How does a small helical protein hold on to a surface where charged and greasy side chains sit next to one another? That was the problem posed by a mostly helical site on cytidylate kinase, where acids, lysines and arginines mingled with aromatic rings, a methionine and a proline. Covering nonpolar surface is generally rewarded, while taking water away from a charge has a cost unless a partner replaces it.

The target sequence was: MKIAISGKAGTGKSSVAKLLAGKLKYRHYSMGDIQREIAKKKGISIAELGELEKTDPGIDNMIDERQREIGRREGDFVIDSWLSAYFIPDAYRIFLDGNLEERAKRITKTREAESHRTIEEAAASIRQREQTNRKRWMKFYGFDFLDMKNYDLVIDTTGKGLDEVFGIIYKNIKDKKYL

The starting minibinder, 94 residues long, was: GLTPAELEEELRLIFQRLVRRYIAWENARGQAAYRAAASEEERAAVFEAADEVFEREIPIYRELLADLERSIAAGTDPAEYERRLERRLEALRQ

The two are predicted to dock like this:
């Protein structure tokens, strides 16, 4: 089956996706994997690609098309990205949500670029990025990534460890397979 | 001349470039309001006000996207499309 995992920053989306793909023996695709493929194809570093992404919509189009291609050509995978539910709408679409402060705390501990910030500063940065992305993706695609009607399963990850979130997903996938 | 596929790509790139520029303008205004806020309550209100504006602007953004799709279908000249979209986005700044 096709499985698309989206979610807010700091919800453990990639960790959950990797664990699930391992248990299902499926290929895992992450945003990082797709970005690394594009950087390699262009003969540039991932840091250089990040700078181009700020100003060059052609990079976004390459990322978008790669997600569509995966959805068209493969039947068994787990993909984790912000917009995989939009690009692969026939996937089983999962959204990971969570408390802003807990997500901000996780980000300050796990991301080098955020490690110099207070939890309040990280939370404000996350809120602003969410609002910017929500506006951008509504304008570009007509897709509101925070509208829970776009997803088949919504999980609040607040107070939950990786194994618990995985367990919820795995149970729901097994139930869908029997239906 | 451009193939239909090349024309579509060019129109989508114009759309994305100009809309990214408009979003950057909106964000700079929101950041200024956030930095000017004197309390946690005022900072929270800045985010809430931005969410309210977003909800009111949904129909406008749907129309901008619909206009792109119509322009692609019509094979609109990219320079003509760019000028039209620029005028629409400038009107929104007012």
């Amino acid at each position: 089956m096709k499985i698309a995992i989206s979610g807010k920053a700091g919800t453990g989306k990639s960790s959950v996706a990797k664990l699930l793909a391992g248990k299902l023996k499926y290929r895992h695709y992450s945003m990082g994997d797709i970005q690394r493929e594009i950087a390699k194809k262009k003969g540039i570093s991932i840091a250089e690609l990040g700078e181009l992404e700020k100003t060059d919509p052609g990079i976004d189009n390459m990322i978008d098309e790669r997600q569509r291609e995966i959805g068209r050509r493969e039947g068994d995978f787990v993909i984790d990205s912000w917009l995989s539910a939009y690009f692969i709408p026939d996937a089983y679409r999962i959204f990971l949500d969570g408390n802003l402060e807990e997500r901000a705390k996780r980000i300050t501990k796990t991301r080098e670029a955020e490690s110099h910030r207070t939890i309040e500063e990280a939370a404000a940065s996350i809120r602003q990025r969410e609002q910017t992305n929500r506006k951008r993706w509504m304008k570009f695609y007509g897709f509101d990534f925070l509208d829970m009607k776009n997803y088949d399963l919504v999980i609040d990850t607040t107070g939950k460890g990786l194994d618990e979130v995985f367990g919820i997903i795995y149970k729901n996938i097994k139930d869908k397979k029997y239906l | 001349g451009l193939t239909p596929a090349e024309l579509e790509e060019e129109l989508r790139l114009i759309f994305q470039r100009l809309v990214r520029r408009y979003i950057a303008w909106e964000n700079a205004r929101g950041q200024a309001a956030y930095r000017a806020a004197a309390s946690e309550e005022e900072r929270a209100a800045v985010f809430e006000a931005a969410d309210e504006v977003f909800e009111r602007e949904i129909p406008i953004y749907r129309e901008l996207l619909a206009d792109l799709e119509r322009s692609i279908a019509a094979g609109t000249d990219p320079a003509e499309y760019e000028r039209r979209l620029e005028r629409r986005l400038e009107a929104l700044r007012q």

All the structures and binding effects here came from computation, and none from measurement. Each candidate was made from the best design so far, which I will call the reference, and compared with it.

We began with p.Phe15Leu and p.Leu65Glu together. Assessed for binding, this candidate was predicted to hold the target less strongly than the reference. Binder Phe15, on the first helix, had only grazed target Lys139 and Phe140, while binder Leu65, on the second, had rested against target Phe140 and Tyr141. The candidate could not be placed reliably on the target. A carboxylate may have been a poor neighbour for those rings, but neither swap was tested alone.

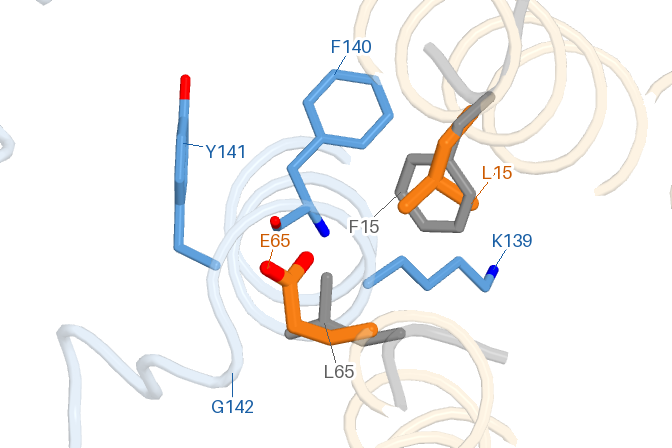
The swaps p.Phe15Leu and p.Leu65Glu are laid onto the reference pose, with old side chains in gray, new ones in orange, and target Lys139, Phe140, Tyr141 and Gly142 in blue. Each close-up shows one of several predicted models, with close polar atoms joined by dashes; the text goes by what most predictions agree on, which may be fewer bonds.

Next came p.Phe54Trp with p.Tyr61Ile, a pair expected to weaken the complex. Both sat on the second helix, where binder Phe54 had lain against target Arg134, Lys135 and Met138, and binder Tyr61 against target Lys139. No trustworthy arrangement emerged afterwards. Enlarging one ring or trading the other for a branched chain could each have spoiled the fit.

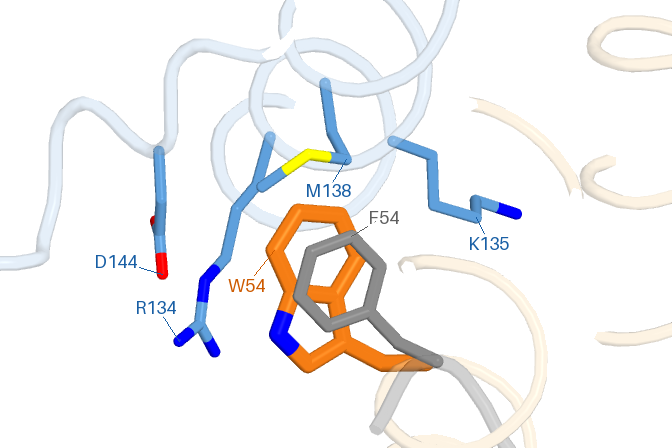
The p.Phe54Trp swap is overlaid on the reference pose beside target Arg134, Lys135 and Met138.

For predicted binding, p.Leu13Ser was inconsequential. Binder Leu13, on the first helix, had leaned on target Pro57, and the small, polar serine merely brushed that proline and target Asn61. The leucine contact therefore seemed to contribute little. With no gain, the reference stayed as it was.

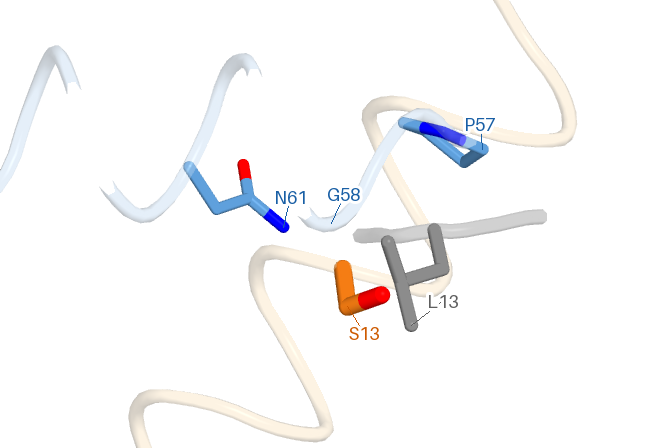
The p.Leu13Ser swap appears with target Pro57, Gly58 and Asn61.

When p.Gln16Trp was assessed, it was predicted to bind about as strongly as the reference. Binder Gln16, on the first helix, had touched target Pro57 and hydrogen-bonded to target Asn61. Tryptophan gave up that bond and spread across target Pro57, Asp60, Phe140 and Tyr141. Elsewhere, binder Phe54 met target Lys139, and binder Arg12 approached the similarly charged target Arg68. Broader packing may have been offset by these polar costs, and the swap was not kept.

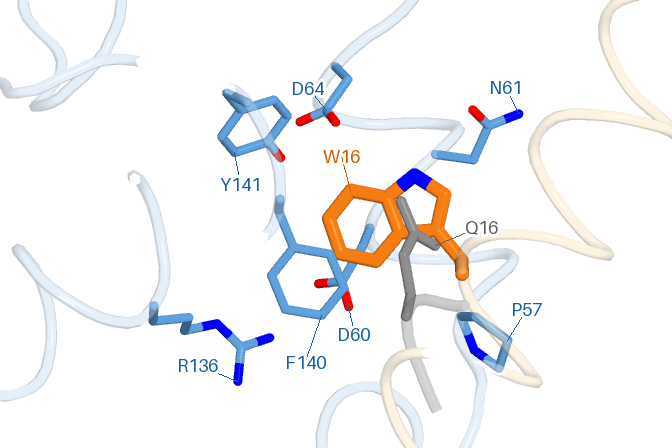
The p.Gln16Trp swap is shown among target Pro57, Asp60, Asn61, Phe140 and Tyr141.

Now note p.Ile23Lys, which was expected to weaken the complex. Binder Ile23, further along the first helix, had nestled against target Arg136 and Lys139, whose long stems offer hydrocarbon surface despite their charged tips. The lysine candidate had no dependable binding mode. A plausible reading was that it brought a positive charge into an already positive spot.

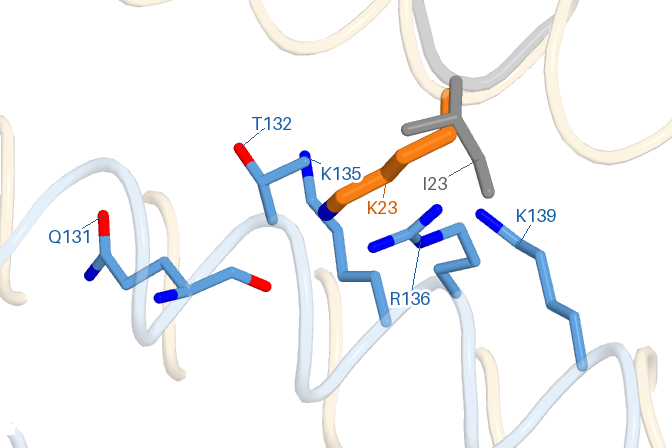
The p.Ile23Lys swap is laid onto the reference pose near target Lys135, Arg136 and Lys139.

For modelled binding, p.Tyr61Met was harmful. The ring of binder Tyr61 had lain along target Lys139, and with methionine the placement of the binder became uncertain. Since methionine is also hydrophobic, this suggested that the flat, rigid ring mattered, in keeping with the earlier candidate that carried isoleucine here.

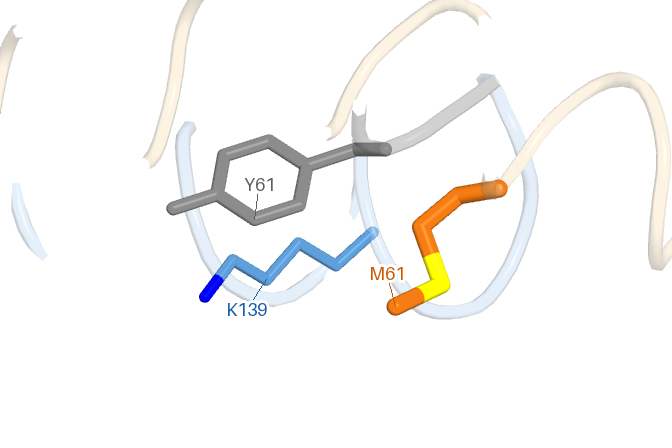
The p.Tyr61Met swap is drawn beside target Lys139.

The candidate combining p.Tyr22Trp and p.Asp51Gln was computed to bind less strongly than the reference. Binder Tyr22, on the first helix, had flanked target Lys139. Binder Asp51, on the second, had formed a salt bridge with target Arg127 and a hydrogen bond with target Gln131. Added bulk or lost charge might have been responsible, but without a reliable complex or separate swaps the two could not be told apart.

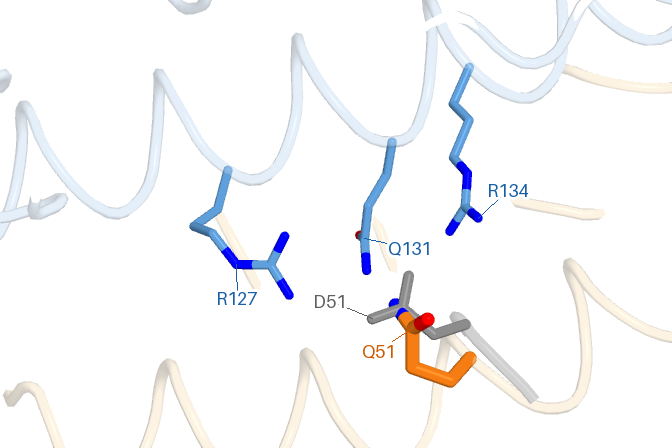
The p.Asp51Gln swap is overlaid on the reference pose with target Arg127, Gln131 and Arg134.

The swap p.Phe54Glu was expected to leave the strength of the complex essentially unchanged. In place of the ring's packing against target Arg134, Lys135 and Met138, the glutamate made salt bridges with target Lys135 and Lys139. The binder shifted: its Arg20 reached target Pro57, its Arg12 neared target Arg68, and its Glu26 lost a salt bridge to target Lys139. This basic patch apparently accepted either a ring or an acid. The reference kept its phenylalanine.

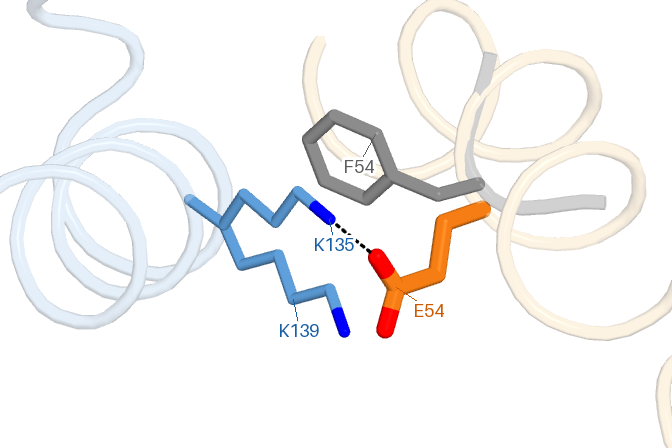
The p.Phe54Glu swap is shown with target Lys135 and Lys139, the old binder laid onto the new pose.

For predicted binding, p.Tyr61Phe was highly beneficial, and this candidate became the reference. Only a hydroxyl was removed, and the ring still lay against target Lys139. Around it, binder Glu57 gained a salt bridge to that lysine, binder Arg20 settled on target Pro57, and binder Arg12 drew near target Arg68. Perhaps the hydroxyl had been costly to bury or had hindered close seating, although the ring's own contacts did not explain so large a gain.

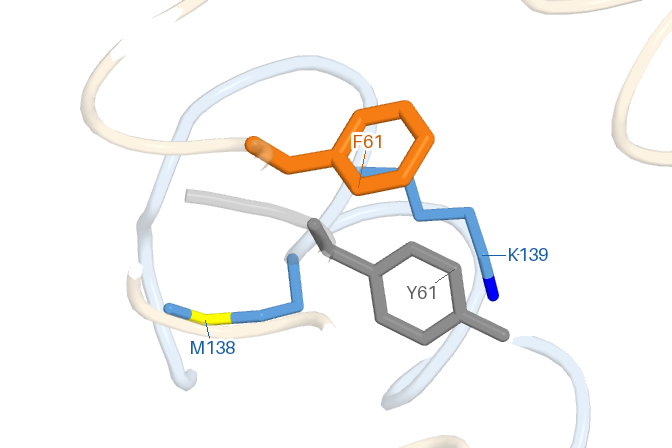
The p.Tyr61Phe swap appears beside target Met138 and Lys139.

Assessed on that background, p.Gln16Arg was predicted to bind more strongly than the reference, and it was carried forward. Binder Gln16 had by then been touching target Pro57 and Phe140 while hydrogen-bonding to target Asn61. Arginine preserved all of this, added packing against target Asp60 and Tyr141, hydrogen-bonded to that tyrosine and formed a salt bridge with target Asp64. Binder Arg20 also no longer sat close to the like charge of target Arg136. Tryptophan had covered similar ground without benefit, so the advantage probably lay in combining reach with charge and hydrogen bonding.

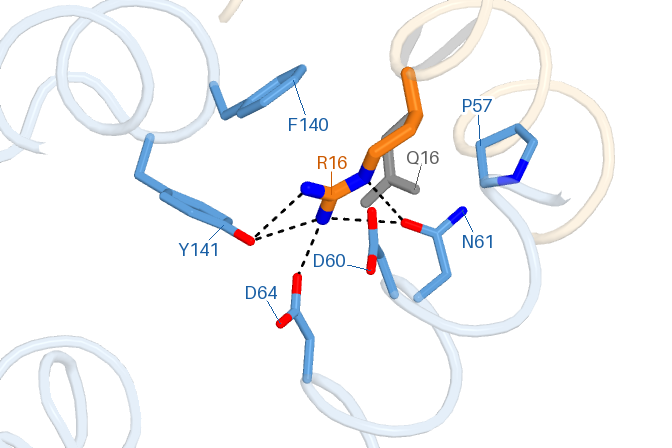
The p.Gln16Arg swap is shown among target Pro57, Asp60, Asn61, Asp64, Phe140 and Tyr141.

Then consider p.Glu57Val, which was expected to weaken the complex severely. Binder Glu57, on the second helix, had paired with target Lys139. Valine made no lasting contact, and the binder adopted a different pose. Losing the salt bridge may have contributed, but valine is also nonpolar and poorly suited to helices, so charge need not have been the cause.

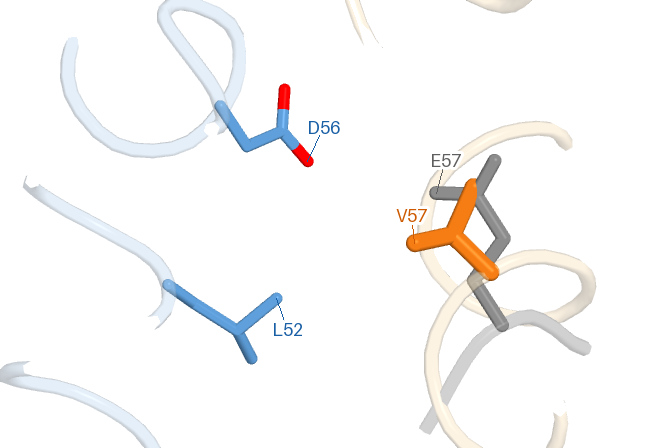
The p.Glu57Val swap is drawn with target Leu52 and Asp56, the old binder laid onto the new pose.

For computed binding, p.Arg16Ser with p.Val19Tyr was very harmful. Serine was presumably too short to replace the links from binder Arg16 to target Asn61, Asp64 and Tyr141. One helical turn away, binder Val19 had fitted against target Lys139 and Phe140, where tyrosine may have been too bulky. No credible complex was obtained, and the loss could not be assigned to either swap.

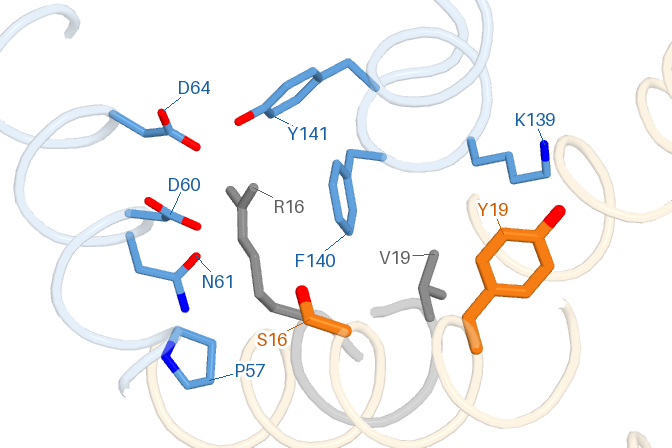
The swaps p.Arg16Ser and p.Val19Tyr are laid onto the reference pose near target Asn61, Asp64, Lys139, Phe140 and Tyr141.

The candidate with p.Phe15Gln and p.Leu65Arg was predicted to bind more strongly than the reference, and replaced it. Binder Phe15 had been resting on target Phe140, and binder Leu65 on target Tyr141. Both new side chains hydrogen-bonded to the backbone of target Phe140. The arginine also bonded to target Tyr86 and stayed against target Tyr141, although it lay near the positive target Arg68.

Elsewhere, binder Arg12 gained a backbone hydrogen bond with target Asn61, and binder Glu8 approached another acid, target Glu65. Binder Arg62 lost its bond to the backbone of target Gly142, and binder Glu57 lost its salt bridge, which thus appeared dispensable here. This edge of the site seemed to welcome hydrogen-bond donors, but the credit belonged to the pair.

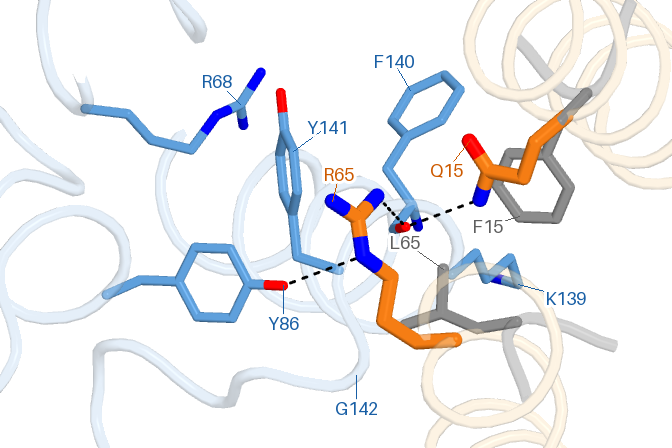
The swaps p.Phe15Gln and p.Leu65Arg appear with target Arg68, Tyr86, Phe140 and Tyr141.

The swap p.Arg12His was expected to leave the complex about as stable as before. Binder Arg12, on the first helix, had pressed against target Arg68 despite their shared charge. Histidine dropped that contact and retained the backbone hydrogen bond with target Asn61. Relief from repulsion may have balanced the lost packing, or neither mattered much. The reference stood.

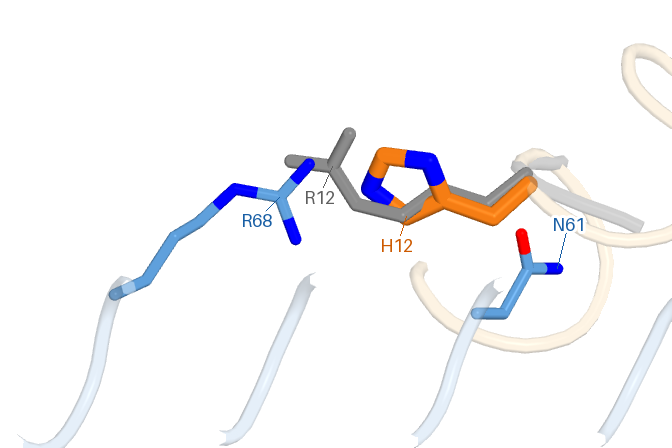
The p.Arg12His swap is shown beside target Asn61 and Arg68.

For predicted binding, p.Glu57Gln with p.Arg65His made little difference, and the pair was not kept. At binder position 57, glutamine only skimmed target Lys139, as glutamate had, hinting that valine's trouble went beyond charge. Binder His65 preserved the hydrogen bonds to target Tyr86 and the Phe140 backbone, along with the packing on target Tyr141. It also bonded to the backbone of that residue, touched target Gly142 and avoided the like-charge approach to target Arg68, all without a net gain.

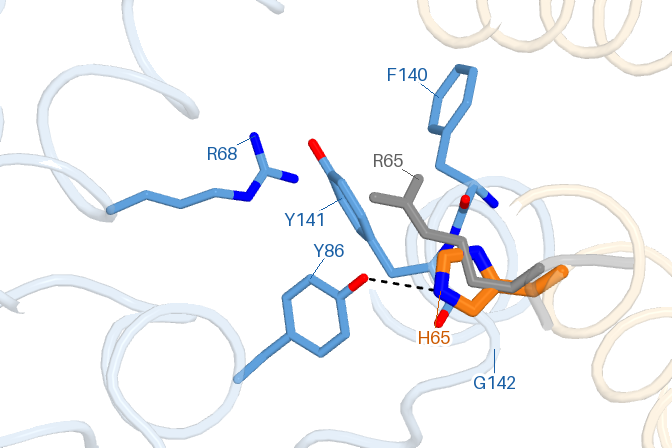
The p.Arg65His swap is drawn among target Arg68, Tyr86, Phe140, Tyr141 and Gly142.

The best design overall therefore carried p.Phe15Gln, p.Gln16Arg, p.Tyr61Phe and p.Leu65Arg. Its predicted binding was far better than that of the start, and its interface was modelled with confidence.

Its sequence was: GLTPAELEEELRLIQRRLVRRYIAWENARGQAAYRAAASEEERAAVFEAADEVFEREIPIFRELRADLERSIAAGTDPAEYERRLERRLEALRQ

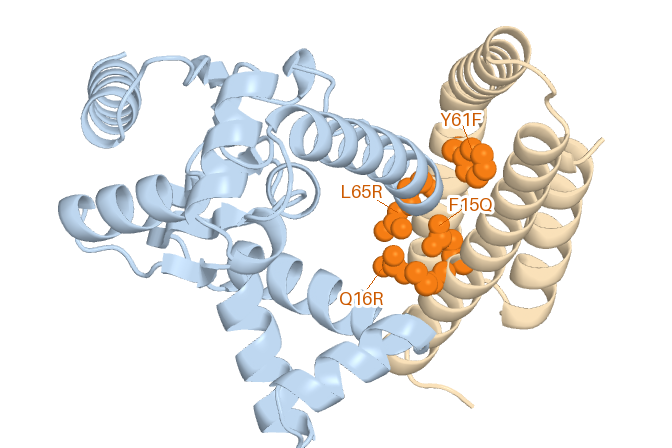
The whole final complex is shown with the target in pale blue, the binder in pale orange, and the side chains that differ from the start as orange spheres.

So what did this target want? The predictions favored a largely nonpolar cradle around target Lys139, built from binder Val19, Tyr22, Ile23 and, most clearly, a plain phenyl ring at position 61, with binder Glu26 supplying a countercharge. They favored a long, positive hydrogen-bond donor at binder position 16, reaching target Asp64 while binder Arg20 paired with target Asp60. At binder positions 15 and 65, taken together, they favored donors to the backbone of target Phe140. Binder positions 12 and 13 were more forgiving, and position 54 accepted phenylalanine or glutamate.

On the binder, the predictions argued against lysine at 23, valine in place of a polar residue at 57, and loss of the ring at 61. On the weaker evidence of paired swaps, they also discouraged a short side chain at 16, an acid at 65, removal of the acid at 51, and larger aromatic side chains at 19, 22 and 54.